Scientist: What surface does this 90-residue minibinder cover on its target, a bacterial MobA/VirD2-like nuclease domain-containing protein?

Target: MPIIKAISGKSPIRTVLTRVMDKRKTSENLLSGWNCTPFTVKDEMEVTKRLWGKNGGRTYKHFIQSFAKDENISPEQAHQIAYQLAEALPEWADFEVLIATHTDTEYLHTHFIVNSVSYVDGHKLQQSRDELQNMKDQSDHLYREMMVNQ

Starting binder: NEEENAKISAKILREGAVLLPEAQRLVAEWFEKLEKAGGEELERANKNYFRALEVLFITRAAMVKPSLPTFRERFKAAKEEAKELEAGLQ

Predicted structure:
């Protein structure tokens, strides 16, 4: 079963996006966007913040979905689970999310960088304890579905 | 009225489905011009790249909530902006 971790980073969002999109860690087929395009994601998220006038405060949320070393899962399968997870979360429906699956360490993991400002109405992302638990439950559900269909 | 609003929303969804891939292409083409630009052309290419990003932003947002009055007017402006950006690629 994969684990979900929240990352409390203080780096600027463009720096984090650059790091998680590093071609030494990921590839084009392991980069996706929920409501955004990876190629231009840094500028797209900036435009959203600027047009809603919300450049201050928390500028993004950062999550990692991580698989155990011995799990029988490919990078492409892990990335598909990650995209389906983002698609399944109602609280992310109106937010831009960069999804990057990394293969450069001993464990397969996916980064989610979520713009803190909704592109639709400019509200700031908030996730309750119950919504965070639902994210973990959906992650487990999607993993089990992938393993059954293997 | 409700009927008129529903017709306007349906029109935005239909037209947005056409404009969305055009906006994505304009972003890519103006990014390419920006990468190759020097001197005074650099400033123009950068301006138009961000104008294309705004067209893309408005198109996606309007298609999610086509009933919001602010997106009706901004979407109309975005369609005209896309024509200007296309002409500028000449």
């Amino acid at each position: 079963m994969p684990i979900i971790k929240a990352i409390s980073g203080k780096s600027p969002i463009r720096t984090v996006l650059t790091r998680v999109m590093d071609k030494r860690k990921t590839s084009e087929n392991l980069l996706s966007g929920w409501n955004c395009t990876p190629f231009t994601v840094k500028d797209e998220m900036e435009v959203t913040k600027r047009l809603w006038g919300k450049n201050g405060g928390r500028t993004y949320k950062h999550f990692i979905q991580s698989f155990a070393k011995d799990e029988n899962i490919s990078p492409e399968q892990a990335h598909q689970i990650a995209y389906q997870l983002a698609e399944a979360l109602p609280e992310w429906a109106d937010f831009e999310v960069l999804i990057a699956t990394h293969t450069d360490t001993e464990y397969l993991h996916t980064h989610f960088i979520v713009n803190s400002v909704s592109y639709v109405d400019g509200h700031k992302l908030q996730q309750s304890r119950d919504e965070l638990q639902n994210m973990k439950d959906q992650s487990d559900h999607l993993y089990r579905e992938m393993m059954v269909n293997q | 009225n409700e009927e008129e609003n529903a017709k306007i929303s349906a029109k935005i969804l239909r037209e947005g489905a056409v404009l969305l891939p055009e906006a994505q292409r304009l972003v890519a083409e103006w990014f390419e011009k920006l990468e190759k630009a020097g001197g005074e052309e650099l400033e123009r290419a950068n301006k138009n790249y961000f104008r294309a990003l705004e067209v893309l932003f408005i198109t996606r947002a309007a298609m999610v909530k086509p009933s919001l009055p602010t997106f009706r007017e901004r979407f109309k402006a975005a369609k005209e902006e896309a024509k200007e950006l296309e002409a500028g690629l000449q």

Colleague: It covers a hydrophobic patch formed by target V47, L51 and W52 on a helix and Y119 and V120 on a loop, bordered by acidic residues. The binder's second helix supplies most of the contacts. Every structure and outcome here comes from prediction, not measurement.

Scientist: How does the first trial fare, with E54→W in the binder's second helix?

Colleague: It is strongly disfavored by the calculation. The glutamate rests against target L51, whereas the tryptophan variant cannot be placed reliably. The ring may be too bulky here.

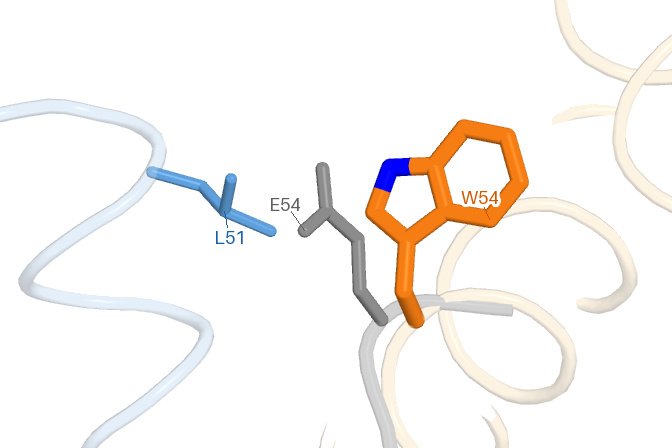
E54→W beside target L51, with the old side chain gray, the new one orange and target residues blue. Each close-up shows one of several predicted models, with close polar atoms joined by dashes; some don't hold up in repeat predictions, and the text doesn't count them.

Scientist: And F31→L, in the first helix?

Colleague: That is predicted to improve binding and becomes the running best. Both side chains lie against target F39, so the contacts don't explain the gain.

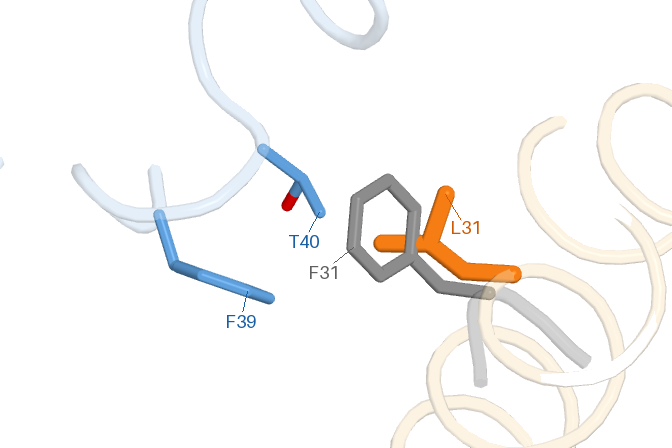
F31→L with target F39 and T40.

Scientist: What about R60→Y, in the second helix?

Colleague: Predicted binding is severely impaired. Arginine forms a salt bridge with target E44, hydrogen bonds to T37 and touches C36 and Y119. With tyrosine, no dependable binding arrangement emerges, plausibly because a neutral ring cannot replace that charged network.

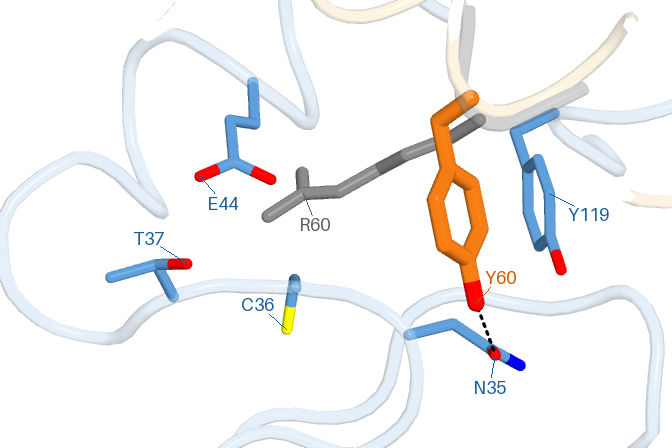
R60→Y with target C36, T37, E44 and Y119.

Scientist: Suppose A28→G, V64→K and R74→W come together, one in each helix.

Colleague: The calculation favors them, and all three carry forward. Valine touches target Y119 and V120; lysine keeps V120, pairs with D94 and hydrogen bonds to the A93 backbone. Tryptophan settles against target W52, where arginine only grazed L51. Binder position 28 makes no stable contact either way, and binder K65 loses its salt bridge to target D121. No single substitution can be credited.

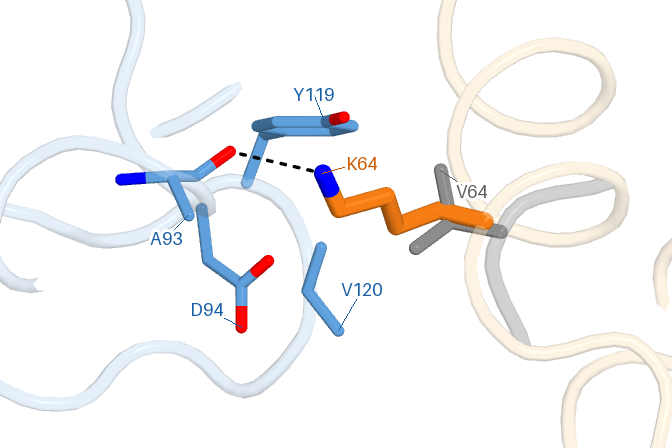
V64→K with target A93, D94, Y119 and V120.

Scientist: What does F57→Y do, in the middle of the second helix?

Colleague: It is predicted to impair binding greatly. Phenylalanine nestles among target V47, T48, L51, W52 and Y119. Tyrosine adds hydrogen bonds to W52 and the Y119 backbone but stops packing against V47 and W52, and binder E54 loses target L51. Those bonds may not repay the cost of burying a hydroxyl.

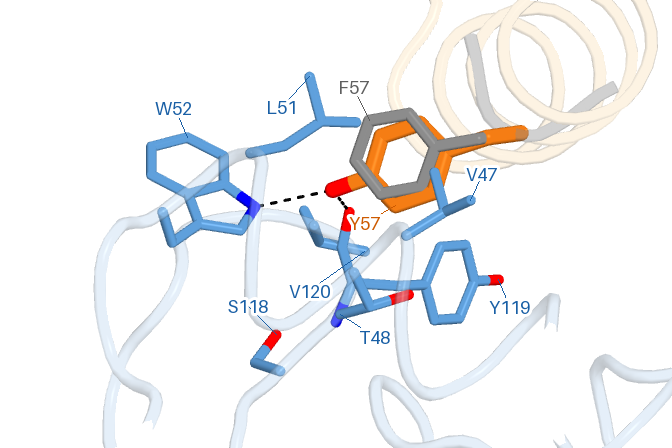
F57→Y with target V47, T48, L51, W52 and Y119.

Scientist: And R60→Y, A61→V and K64→L, along that helix?

Colleague: The set is heavily disfavored by the calculation, and its placement is uncertain. It removes the charges that pair with target E44 and D94 and enlarges the alanine beside Y119. R60→Y fares badly alone, so it could account for this.

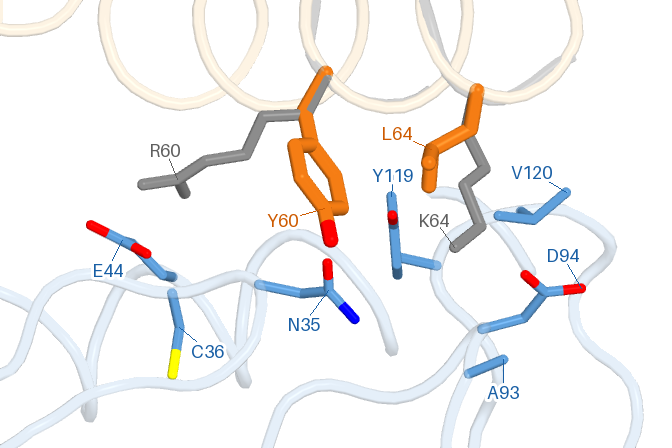
K64→L and R60→Y, laid onto the earlier design's pose, with target E44, D94, Y119 and V120.

Scientist: How about F57→Y with F71→V in the third helix?

Colleague: Predicted binding falls sharply. Tyrosine makes the same hydrogen bonds, this time retaining target V47. Binder F71 covers target W52 and V120, but valine only brushes V120. Binder Y49 gains contact with target T40, apparently too little compensation.

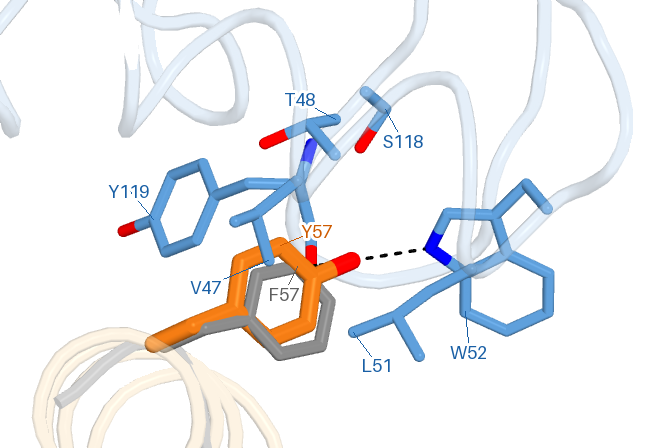
F57→Y with target V47, L51, W52 and Y119.

Scientist: What comes of L31→M, R60→G and A61→E?

Colleague: The calculation strongly disfavors them and gives no trustworthy complex. The old residues touch target F39, E44 and Y119, respectively. Losing arginine while adding negative charge near an acidic surface is a likely cause, though the effects aren't separated.

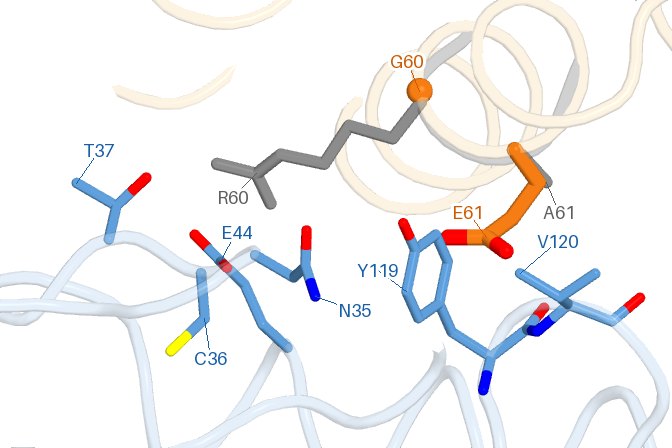
R60→G and A61→E, laid onto the earlier design's pose, with target T37, E44 and Y119.

Scientist: And E54→W and K64→G, with K65→R in the loop after the second helix?

Colleague: They are predicted to impair binding substantially. Arginine keeps the lysine's contacts with target D94 and V120 and adds a salt bridge to D121. However, glycine gives up position 64's hold on target A93, D94 and V120, and tryptophan only skims L51, where glutamate was well seated.

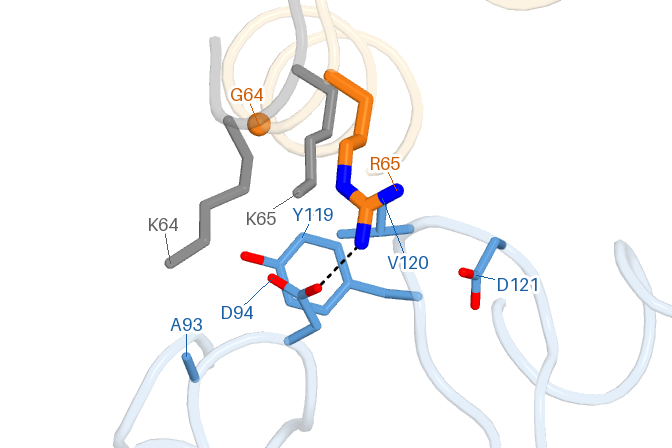
K65→R and K64→G with target A93, D94, V120 and D121.

Scientist: What happens with F57→K?

Colleague: It is favored by the calculation and becomes the running best. Of the ring's contacts, lysine keeps only target Y119, but it forms salt bridges with E44 and E96, which may outweigh the lost packing. Binder I58, A61 and K65 gain target L51, V120 and D121, respectively, while binder R60 loses its hydrogen bond to target T37 and binder F71 leaves target V120.

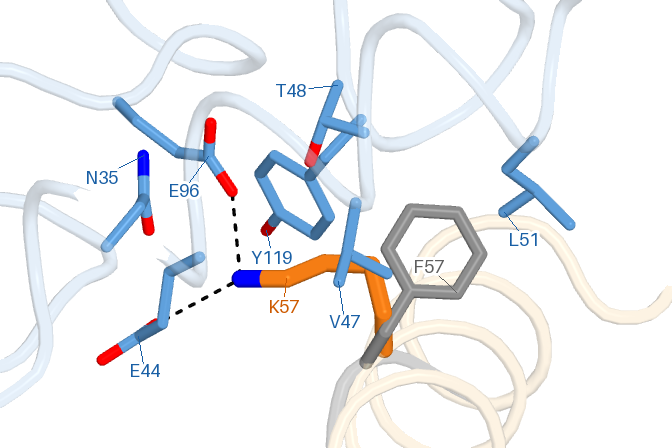
F57→K with target E44, V47, L51, E96 and Y119.

Scientist: And A61→L, one turn along?

Colleague: A large loss of binding is predicted. Leucine touches target Y119 and V120 as alanine does, but binder E54 and I58 lose target L51, and binder K64 loses its bond to the target A93 backbone. The extra bulk may wedge the helix away.

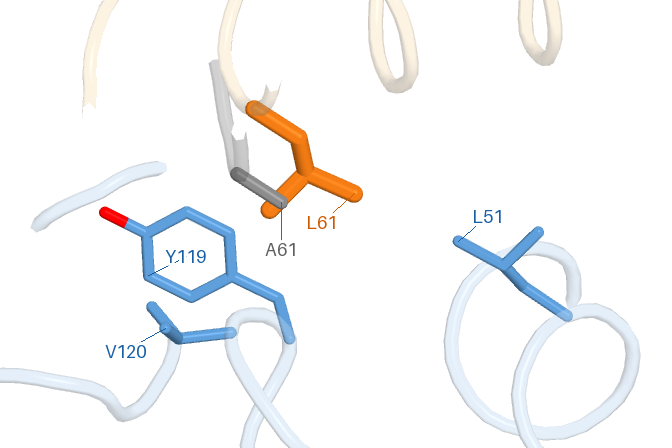
A61→L with target L51, Y119 and V120.

Scientist: How does W74→S fare, in the third helix?

Colleague: The calculation disfavors it. Tryptophan lies across target L51 and W52, while serine makes no lasting contact, and binder F71 also loses target W52. This suggests the large ring helps cover that end of the patch.

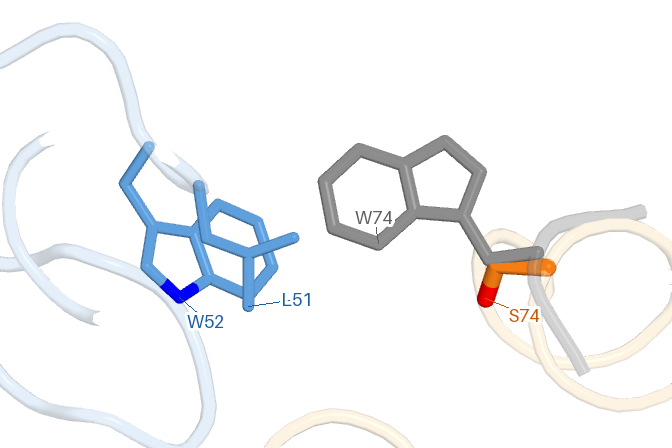
W74→S with target L51 and W52.

Scientist: What about L53→I with K57→Y, both in the second helix?

Colleague: The pair is predicted to impair binding severely. Isoleucine keeps target V47 and trades D43 for E44. Tyrosine exchanges the salt bridges to target E44 and E96 for packing against T48 and L51 and its usual hydrogen bonds. Binder R60 regains target C36 and T37, but binder E54 and I58 lose target L51. The tyrosine's earlier results make it the likelier cause.

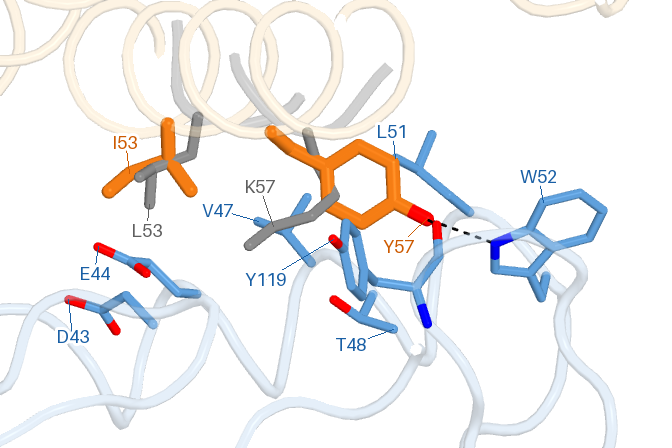
K57→Y and L53→I with target D43, E44, V47, L51, W52 and Y119.

Scientist: And K57→I, with E81→T in the third helix?

Colleague: They are predicted to improve binding, and both join the running best. Isoleucine gives up the salt bridges to pack against target E44, V47 and L51, while binder R60 recovers target C36 and T37. A charge at binder position 57 thus seems unnecessary. Position 81 has no stable target contact before or after, though its contribution isn't isolated.

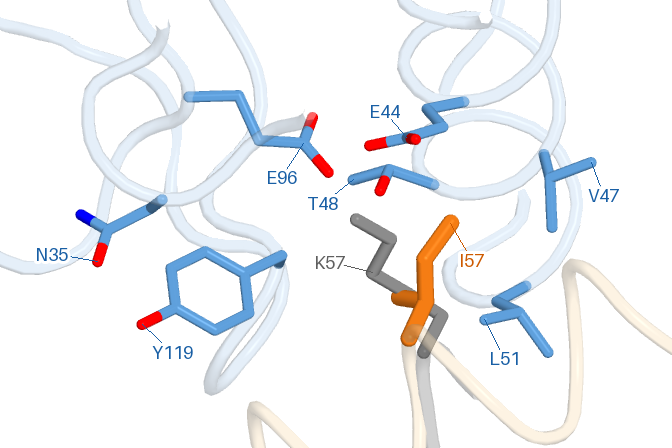
K57→I with target E44, V47, L51 and E96.

Scientist: What of V27→L in the first helix, with L53→F and A61→Q?

Colleague: That trial is strongly disfavored by the calculation. Each residue gains contact: leucine sits more fully against target T40, phenylalanine adds T40 and E44, and glutamine hydrogen bonds to the Y119 backbone. Yet binder F50 loses target D43, and binder E54 and I58 lose target L51. The larger side chains may displace their neighbors.

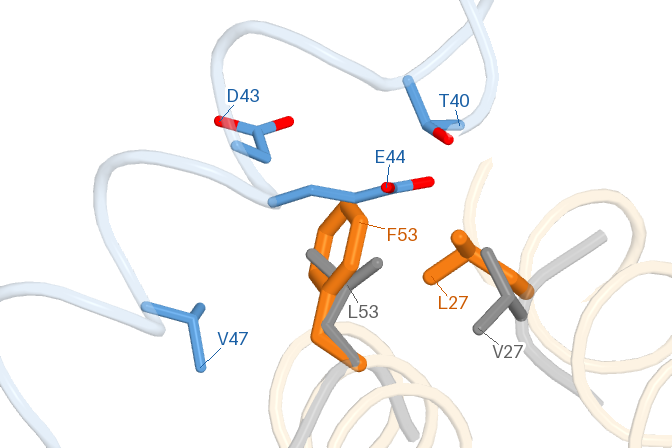
L53→F and V27→L with target T40, D43, E44 and V47.

Scientist: And E54→P with I58→V, in the second helix?

Colleague: Predicted binding is about the same, so the running best stands. Proline keeps the glutamate's contact with target V47 but loses L51, while valine touches L51 as isoleucine does. Binder position 54 appears not to need its charge.

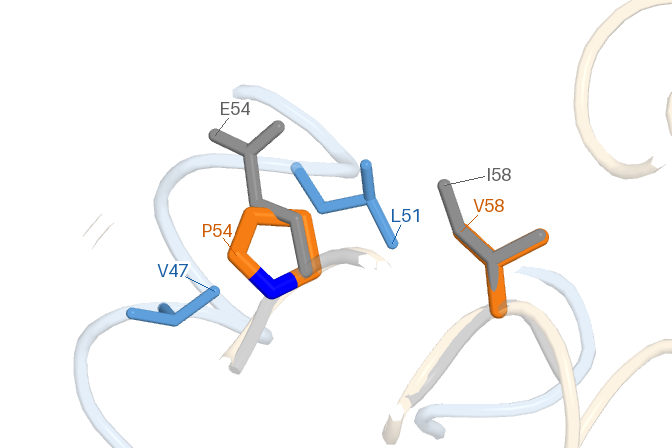
E54→P and I58→V with target V47 and L51.

Scientist: What does F50→R do, earlier in that helix?

Colleague: The calculation is essentially indifferent, and it isn't kept. Packing against target D43 and V47 gives way to salt bridges with D43 and E46, and binder E54 loses target L51. The gains and losses may cancel.

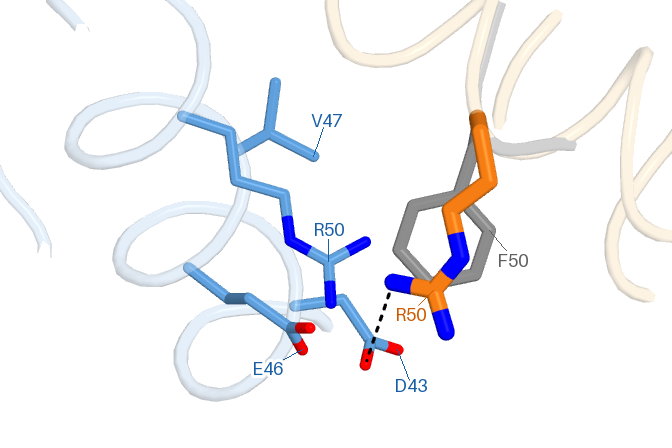
Binder F50→R with the target's D43, E46, V47 and R50.

Scientist: Which design is best overall?

Colleague: The one carrying A28→G, F31→L, F57→I, V64→K, R74→W and E81→T. It is strongly favored over the start, and its interface is predicted with confidence.

Final binder: NEEENAKISAKILREGAVLLPEAQRLVGEWLEKLEKAGGEELERANKNYFRALEVLIITRAAMKKPSLPTFREWFKAAKETAKELEAGLQ

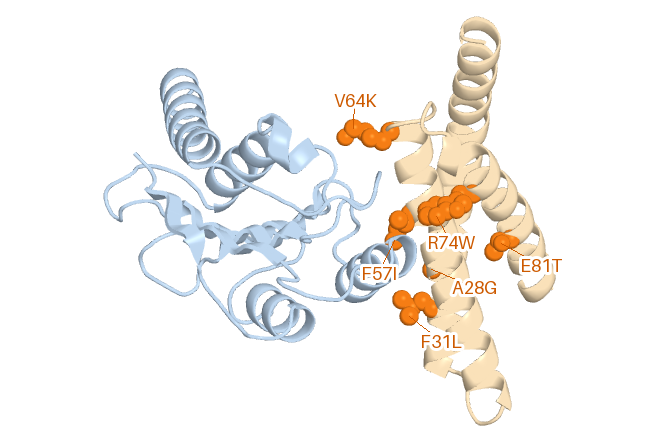
The final complex, with the target pale blue, the binder pale orange and side chains that differ from the start as orange spheres.

Scientist: So what does this target want from a binder?

Colleague: The predictions favor a nonpolar center with positive charges around it. Binder L53, I57 and I58 cover target V47 and L51, the rings of binder F71 and W74 cover target W52, and binder L31 meets target F39. Binder R60, K64 and K65 pair with target E44, D94 and D121, respectively, while binder Y49 hydrogen bonds to target D43.

On the binder, position 57 suits isoleucine or lysine, position 50 accepts phenylalanine or arginine, and position 61 does best as a small alanine. The predictions argue against replacing R60, shrinking W74 to serine, and placing tryptophan at 54 or tyrosine at 57, even though that tyrosine adds hydrogen bonds.